Substitutions in an antibody Fv designed against ribonuclease H

The starting design was an antibody Fv, made of heavy chain (HC) and light chain (LC) variable domains, set against a group of strands and an adjoining loop on ribonuclease H. The structures and outcomes described here were all computed from models of the interface, and none was measured.

Target: MKHVDIFTDGACSGNPGPGGWGAVLRYGETEKELSGGEADTTNNRMELLAAISALNALKSPCEVDLYTDSAYVKDGITKWIFGWKKKGWKTADNKPVKNVELWQALEAAQERHKVTLHWVKGHAGHPENERADELARKGMEPFKRR

Starting design: VH: EVQLVESGGGLVKPGGSLKLSCTASGFTFDKYIMSWVRQTPEKRLEWVAFILPRSGIAYYPDTVKGRFTISRDNAENTLYLQMSSLKSEDTAIYYCARDPDNTMDYWGLGTTLTVSS VL: DIQMTQSPSSLSASLGGRVTITCKASQDVEKLVAWYQHKPGKGPRLLIHYANTLQPGIPSRFSGSGSGRDYSFSISNLEPEDVATYYCLQGSKSSSFGAGTKLELK

Backbone model:
Amino acid sequence: MKHVDIFTDGACSGNPGPGGWGAVLRYGETEKELSGGEADTTNNRMELLAAISALNALKSPCEVDLYTDSAYVKDGITKWIFGWKKKGWKTADNKPVKNVELWQALEAAQERHKVTLHWVKGHAGHPENERADELARKGMEPFKRR
Amino acid sequence: EVQLVESGGGLVKPGGSLKLSCTASGFTFDKYIMSWVRQTPEKRLEWVAFILPRSGIAYYPDTVKGRFTISRDNAENTLYLQMSSLKSEDTAIYYCARDPDNTMDYWGLGTTLTVSS
Amino acid sequence: DIQMTQSPSSLSASLGGRVTITCKASQDVEKLVAWYQHKPGKGPRLLIHYANTLQPGIPSRFSGSGSGRDYSFSISNLEPEDVATYYCLQGSKSSSFGAGTKLELK
Repeated sequence: MKHVDIFTDGACSGNPGPGGWGAVLRYGETEKELSGGEADTTNNRMELLAAISALNALKSPCEVDLYTDSAYVKDGITKWIFGWKKKGWKTADNKPVKNVELWQALEAAQERHKVTLHWVKGHAGHPENERADELARKGMEPFKRR
Repeated sequence: EVQLVESGGGLVKPGGSLKLSCTASGFTFDKYIMSWVRQTPEKRLEWVAFILPRSGIAYYPDTVKGRFTISRDNAENTLYLQMSSLKSEDTAIYYCARDPDNTMDYWGLGTTLTVSS
Repeated sequence: DIQMTQSPSSLSASLGGRVTITCKASQDVEKLVAWYQHKPGKGPRLLIHYANTLQPGIPSRFSGSGSGRDYSFSISNLEPEDVATYYCLQGSKSSSFGAGTKLELK
């Protein structure tokens, strides 16, 4: 099983507003860059989409170290998702979970892989996270000031 | 139980080299970012390096970049710090730490490096 | 680089009392602040992470709070075992520690 490092970031101008996402996939000396965007979205949605898109870009089952600076993604995967599934995707106060479709997509995207998530906030010593941030901003540009 | 045991400290002259080791047990070593942190004689704590779990990509502050190399052997559950071109300012107690989620949650007891003429 | 300004540098308090230590970051660290207890001959012990989350096994008389640039750490019902040096850490950018606070009992 191949090992891949994935570095993700999301960006949004306004919340909601135009948004972008970026990812850097790295295995050995090989890198792949991904990006995209949406016109009317949120930062949390872009953070999820970055992870989903990167995992779905893998052609075969991999061992993945996934790096995100999003507490939302980290807390969802490591804490909240277990309770959500038990309650039929409802919060503790019985309201619909926000971004359910993206959470379900993320769960499906990681099903083929052995994913370990690492929460690494805005780290200046992480060049790959800085590149993922640049890709997110690039992905957002087509949706700004139309 | 998480345990981290540092070793390899000692007395070194300026310009010398020394390699520290940290043996880990009680957790799945290759799932964790690992860090070195040092405590100076002035009781200041300073981050020295960290290393990604499996790719081994390493990060350093400017104060040690080019002189120190962090590495890991996941088969032996061991973290290393190779130090060269040592200066008196490198005198410290060196701690190995497990570093999940930007939080160093378990630390060893430390090993002492003294750089002195 | 983010500076963590920790106050006070030392303090003395009575058994059973309450103390508060503060750290001010030079910029927003988004609650990525941890608090450590350090005793001579031992490694630092993590007490609080993410500003206010208590580590498993740490007594509830330890607490943390704050956001943005301003963070506080408190110990209530002081016990003899609380004599130590306490450090804040920001993990937002290149990890940096406060200078430490030495706690003594009267």

Numbering runs sequentially along each chain rather than by an antibody scheme, and residues without an HC or LC label belong to the target.

CDR-H2 lay across the strands. HC Leu52 rested against Phe7 and Tyr67, HC Pro53 against His118 and HC Ile57 against Arg26, while HC Arg54 formed salt bridges with Glu63 and Asp65. HC Phe50 and HC Tyr59 reached the stretch from His123 to Glu128. CDR-H3 and the light chain gathered around Trp119 and Lys121, with HC Asp101 pairing with Lys74 and LC Glu30 with Lys121.

The first variant changed HC leucine 52 to valine, and predicted affinity was far lower. Leucine had lain against the rings of Phe7 and Tyr67. Valine is also hydrophobic, but it is shorter and branches next to the backbone, so it may have failed to reach them. No reliable binding arrangement emerged, leaving its contacts unknown.

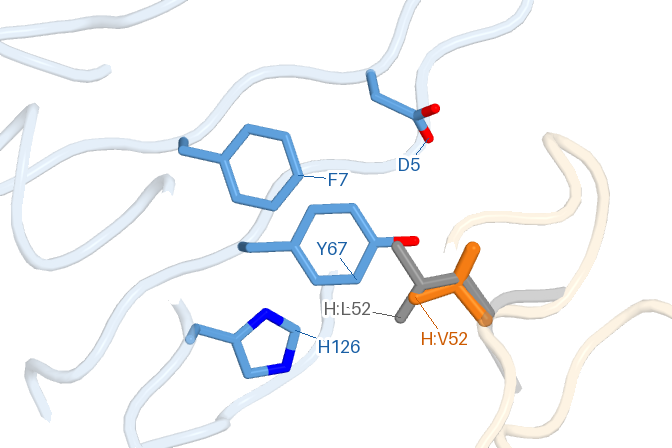
HC leucine 52 to valine near Asp5, Phe7, Tyr67 and His126, with the old side chain in gray, the new one in orange and target residues in blue. These views use one predicted model apiece and draw its polar contacts as dashes; a bond that most other predictions lack is treated as absent in the text.

Changing HC leucine 52 to arginine also came out far behind the starting design in the prediction. This complex could not be modelled with confidence either. A long, charged side chain was plausibly a poor replacement for a compact hydrocarbon against Phe7 and Tyr67.

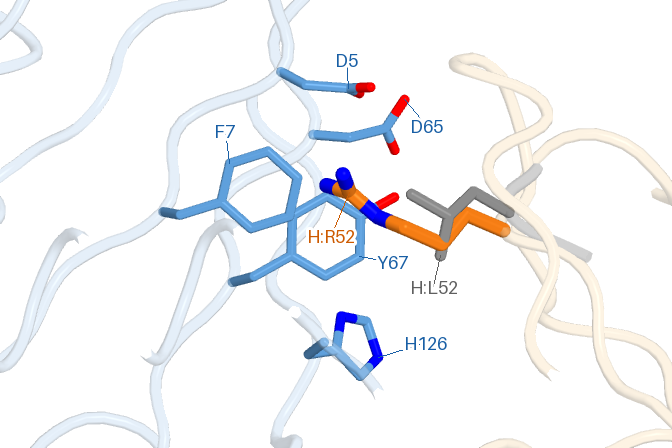
HC leucine 52 to arginine, overlaid on the earlier design's pose, with Asp5, Phe7, Asp65, Tyr67 and His126.

With HC arginine 54 changed to tyrosine, predicted affinity fell steeply. Arginine had touched His3 and paired with the carboxylates of Glu63 and Asp65. The variant had no dependable pose to inspect, but a neutral ring cannot form salt bridges, and their loss was a likely cause.

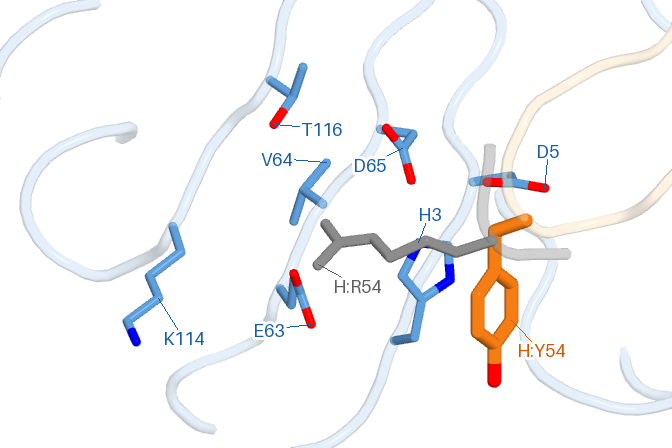
HC arginine 54 to tyrosine, shown with His3, Asp5, Glu63, Val64, Asp65, Lys114 and Thr116.

In CDR-H3, HC aspartate 101 to threonine finished far behind in the prediction. Aspartate had paired with Lys74, leaned on Trp119 and hydrogen bonded to that residue's backbone. Threonine removes the negative charge and adds a branch near the main chain. Either could have mattered, and the model was too uncertain to tell them apart.

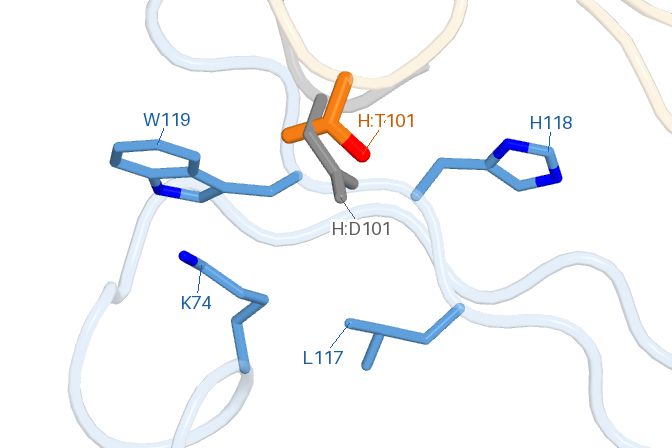
HC aspartate 101 to threonine beside Lys74, Leu117, His118 and Trp119.

HC serine 55 to glycine gave a much lower predicted affinity. Serine had hydrogen bonded to Asp5 on the strand face. Glycine has no hydroxyl to offer and may also have loosened CDR-H2, though without a trustworthy pose both explanations remained inferences.

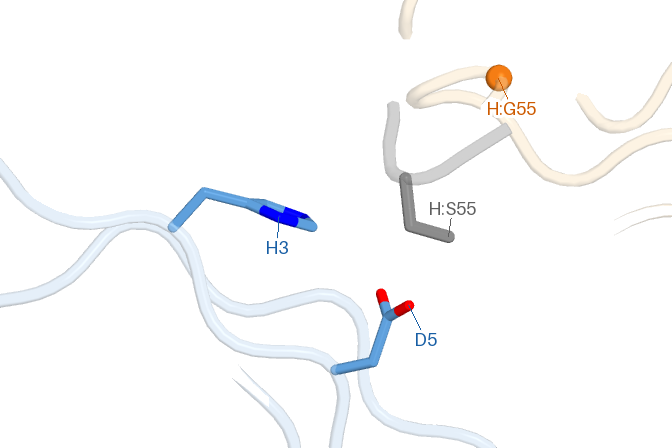
HC serine 55 to glycine, superimposed on the earlier design's pose, with His3 and Asp5.

LC leucine 32 to valine, in CDR-L1, left predicted affinity about the same. Valine touched Trp119 and Lys121 just as leucine had, suggesting that a smaller hydrophobic group was enough here. Elsewhere, HC Asn102 gained a hydrogen bond to the Lys121 backbone and HC Lys31 lost its bond to Thr116. The starting design remained the running best.

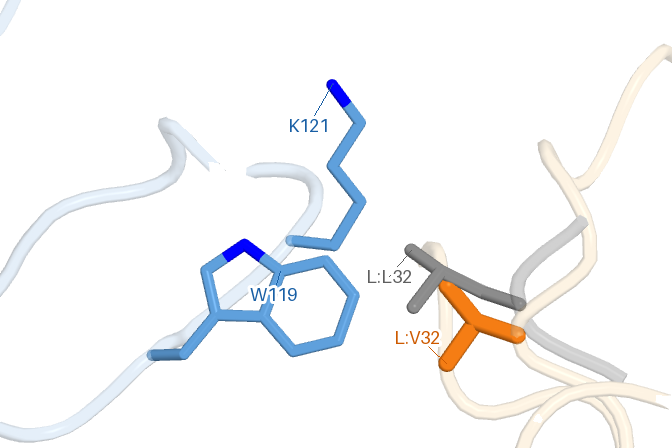
LC leucine 32 to valine next to Trp119 and Lys121.

Predicted affinity was higher when HC isoleucine 57 was changed to arginine. Isoleucine had simply rested on Arg26. Arginine kept that contact and reached Glu128 to form a salt bridge, at the price of bringing its positive charge close to that of Arg26. The surroundings shifted too: HC Arg54 gained a hydrogen bond to Thr116, while HC Phe50 left His123, HC Leu52 left Phe7 and HC Tyr59 lost its hydrogen bond to His126. The new polar contacts may have outweighed these losses. The substitution was carried forward as the running best.

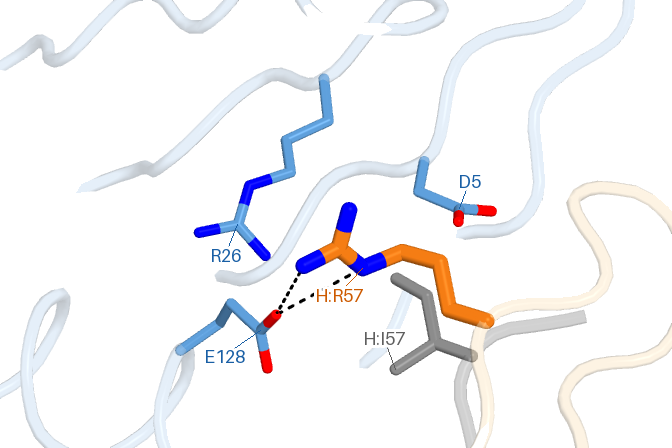
HC isoleucine 57 to arginine among Asp5, Arg26 and Glu128.

From there, HC arginine 57 to tyrosine came out roughly level in the prediction. Tyrosine still lay against Arg26, with neither the Glu128 salt bridge nor the repulsion between like charges. Those changes may have offset each other, and aromatic rings generally sit well against arginine. The salt bridge therefore did not appear essential, but HC Arg57 stayed in the running best.

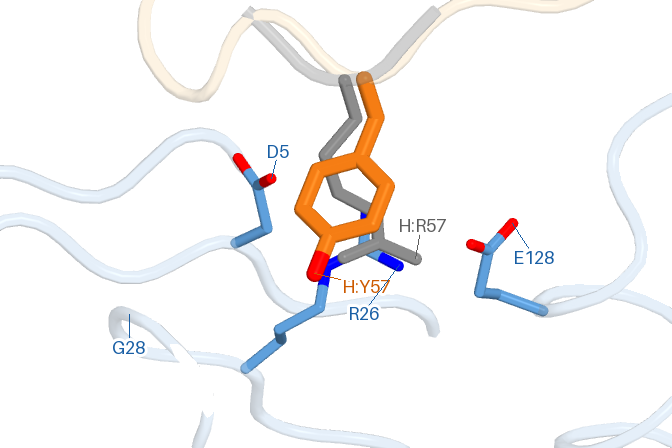
HC arginine 57 to tyrosine, shown with Asp5, Arg26, Gly28 and Glu128.

HC leucine 52 to phenylalanine lowered predicted affinity sharply. In the running best, leucine was in contact with Tyr67. Another ring might seem a natural partner, yet no convincing pose was found. Phenylalanine may have been too bulky and rigid for the space, which, together with valine, suggested that hydrophobicity alone was insufficient.

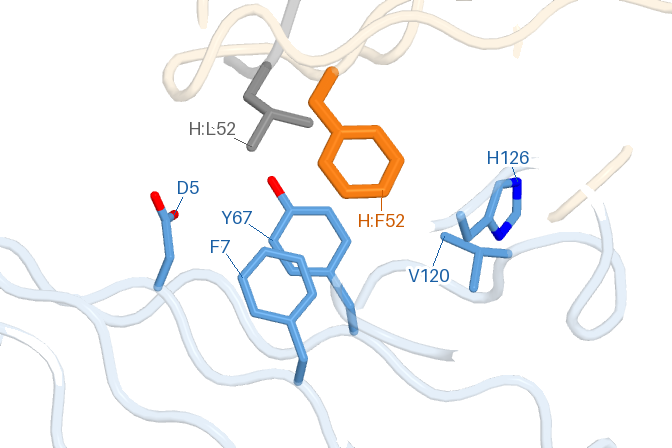
HC leucine 52 to phenylalanine near Asp5, Phe7, Tyr67, Val120 and His126.

Next door, HC proline 53 to leucine fell far behind the running best in the prediction. Proline had sat against His118, and its ring also restricts the backbone. Leucine could have crowded that spot or altered the turn that presents HC Arg54 and HC Ser55, but its placement was too uncertain to say.

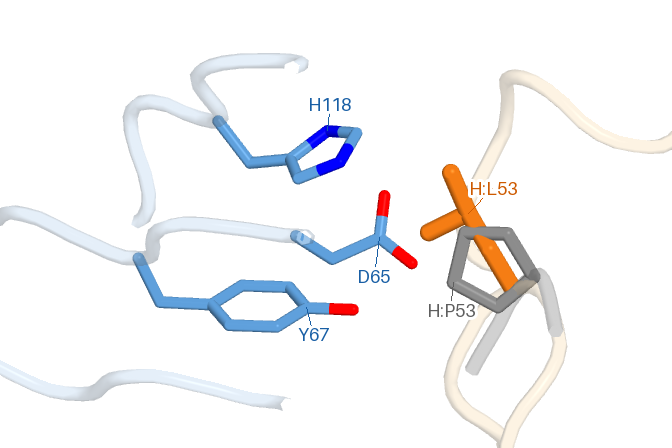
HC proline 53 to leucine beside Asp65, Tyr67 and His118.

HC aspartate 101 to arginine made predicted affinity far lower. Arginine still touched Trp119, but the hydrogen bond to its backbone was gone, and the salt bridge with Lys74 gave way to neighbouring positive charges. LC Tyr50 also lost contact with Trp119, although HC Leu52 regained Phe7. Taken with threonine, this suggested a preference for a short, acidic side chain.

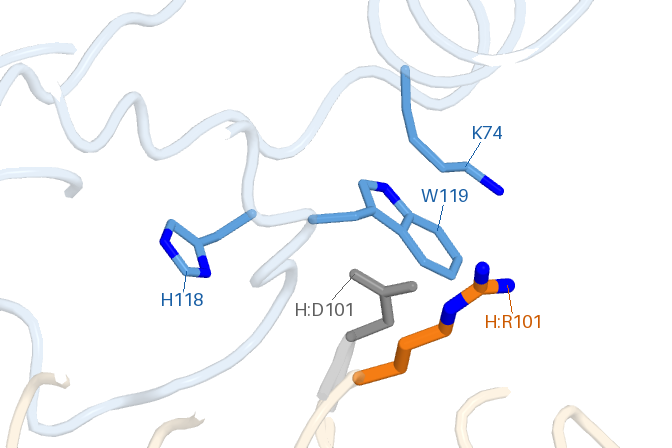
HC aspartate 101 to arginine, shown with Lys74, His118 and Trp119.

The variant with LC leucine 32 changed to aspartate came out behind in the prediction. Leucine had covered parts of Trp119 and Lys121, whereas aspartate only grazed Lys121 and formed no salt bridge with it. HC Arg54 also lost its hydrogen bond to Thr116. Since valine had been tolerated, the loss of nonpolar contact with Trp119 was a likely explanation.

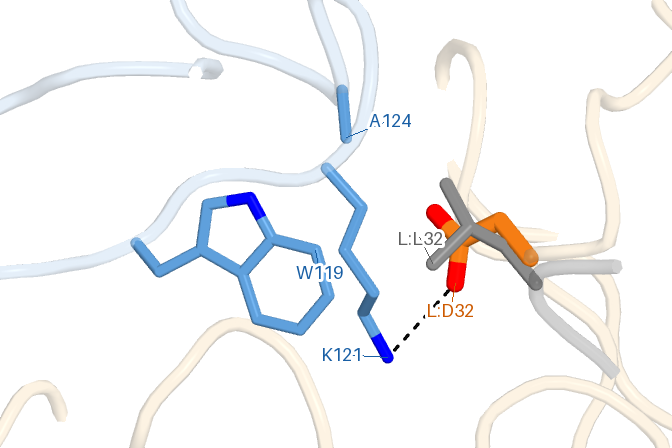
LC leucine 32 to aspartate near Trp119, Lys121 and Ala124.

Predicted affinity dropped a long way with HC leucine 52 to lysine. Leucine's contact with Tyr67 had no identifiable replacement, as the model did not settle on a credible complex. As with arginine, a long, charged side chain probably fitted this aromatic patch badly.

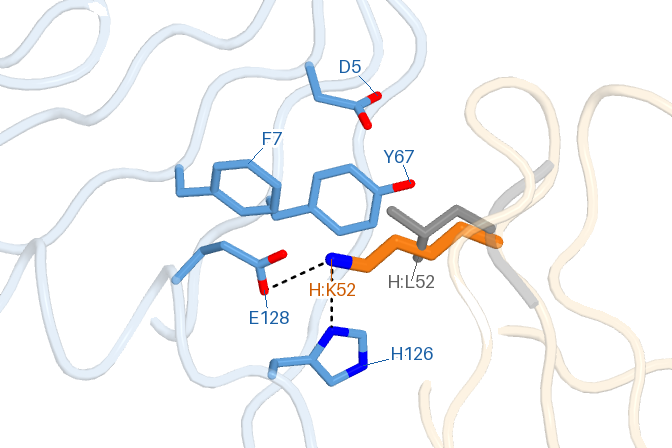
HC leucine 52 to lysine among Asp5, Phe7, Tyr67, His126 and Glu128.

HC leucine 52 to isoleucine ended far behind in the prediction as well. Isoleucine kept the contact with Tyr67, and HC Trp47, HC Phe50 and HC Tyr59 picked up contacts with Ala124, His123 and His126, respectively. HC Arg54 lost its hydrogen bond to Thr116. These changes did not explain so large a drop. Because isoleucine is an isomer of leucine, the result pointed to a strict requirement for shape, consistent with the other replacements here.

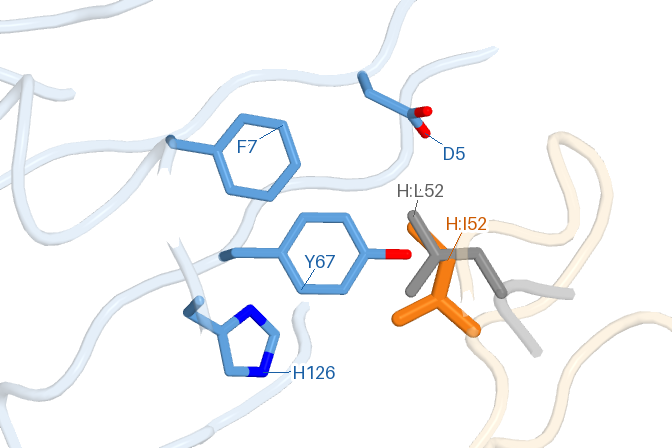
HC leucine 52 to isoleucine beside Asp5, Phe7, Tyr67 and His126.

For HC arginine 54 to glutamine, predicted affinity was much lower. Glutamine still touched His3 but gave up the salt bridges to Glu63 and Asp65 and the hydrogen bond to Thr116. Like tyrosine it is polar but uncharged, supporting the inference that this acidic patch needed a positive partner with enough reach.

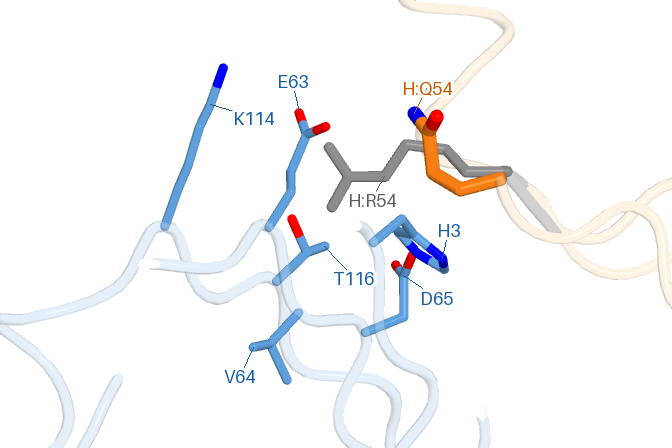
HC arginine 54 to glutamine, shown with His3, Glu63, Val64, Asp65, Lys114 and Thr116.

In CDR-L3, LC serine 94 to proline came out far ahead in the prediction. Serine had only brushed His123, Ala124 and Gly125, and proline just skimmed Ala124, so direct contact hardly accounted for the gain. Elsewhere, LC Ser92 came against Lys121, HC Leu52 recovered Phe7, and HC Asn102 gained a hydrogen bond to the Trp119 backbone while HC Asp101 lost its own. Proline may have held CDR-L3 in a shape that suited the target loop. The substitution was kept.

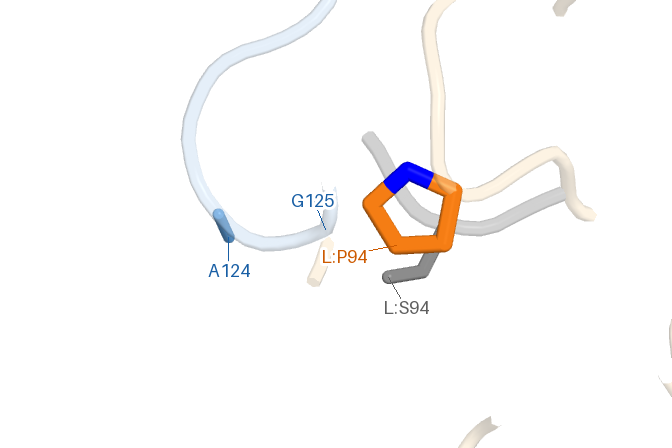
LC serine 94 to proline next to Ala124 and Gly125.

The best design overall thus combined HC isoleucine 57 to arginine with LC serine 94 to proline. Its predicted affinity was far higher than that of the starting design, and its interface was modelled with confidence.

Final design: VH: EVQLVESGGGLVKPGGSLKLSCTASGFTFDKYIMSWVRQTPEKRLEWVAFILPRSGRAYYPDTVKGRFTISRDNAENTLYLQMSSLKSEDTAIYYCARDPDNTMDYWGLGTTLTVSS VL: DIQMTQSPSSLSASLGGRVTITCKASQDVEKLVAWYQHKPGKGPRLLIHYANTLQPGIPSRFSGSGSGRDYSFSISNLEPEDVATYYCLQGSKPSSFGAGTKLELK

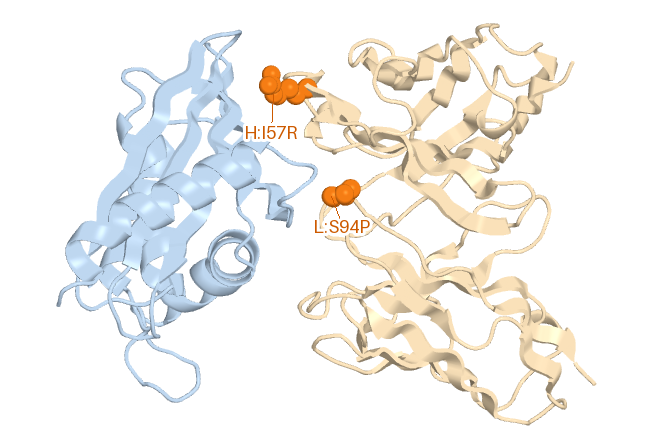
The whole final complex, with the target in pale blue, the binder in pale orange and side chains that differ from the start as orange spheres.

On this target, the predictions favor a closely fitted CDR-H2 on the strand face: leucine at HC 52 against Phe7 and Tyr67, proline at HC 53 against His118, arginine at HC 54 for Glu63 and Asp65, and serine at HC 55 for Asp5. HC 57 has more latitude, with arginine or tyrosine suiting the spot beside Arg26. Around Trp119, they favor a small or medium aliphatic residue at LC 32 and aspartate at HC 101, although the final model showed that aspartate touching only Trp119, so its pairing with Lys74 may not be the whole reason. Proline is favored at LC 94, probably for loop shape. HC Asn102 and LC Lys93 hydrogen bond to the target backbone in this region and LC Glu30 pairs with Lys121, but those positions were never varied.

The predictions argue against reshaping or charging HC 52, replacing the proline at HC 53, neutralizing HC 54, dropping the hydroxyl at HC 55, removing or reversing the charge at HC 101, and putting an acid at LC 32.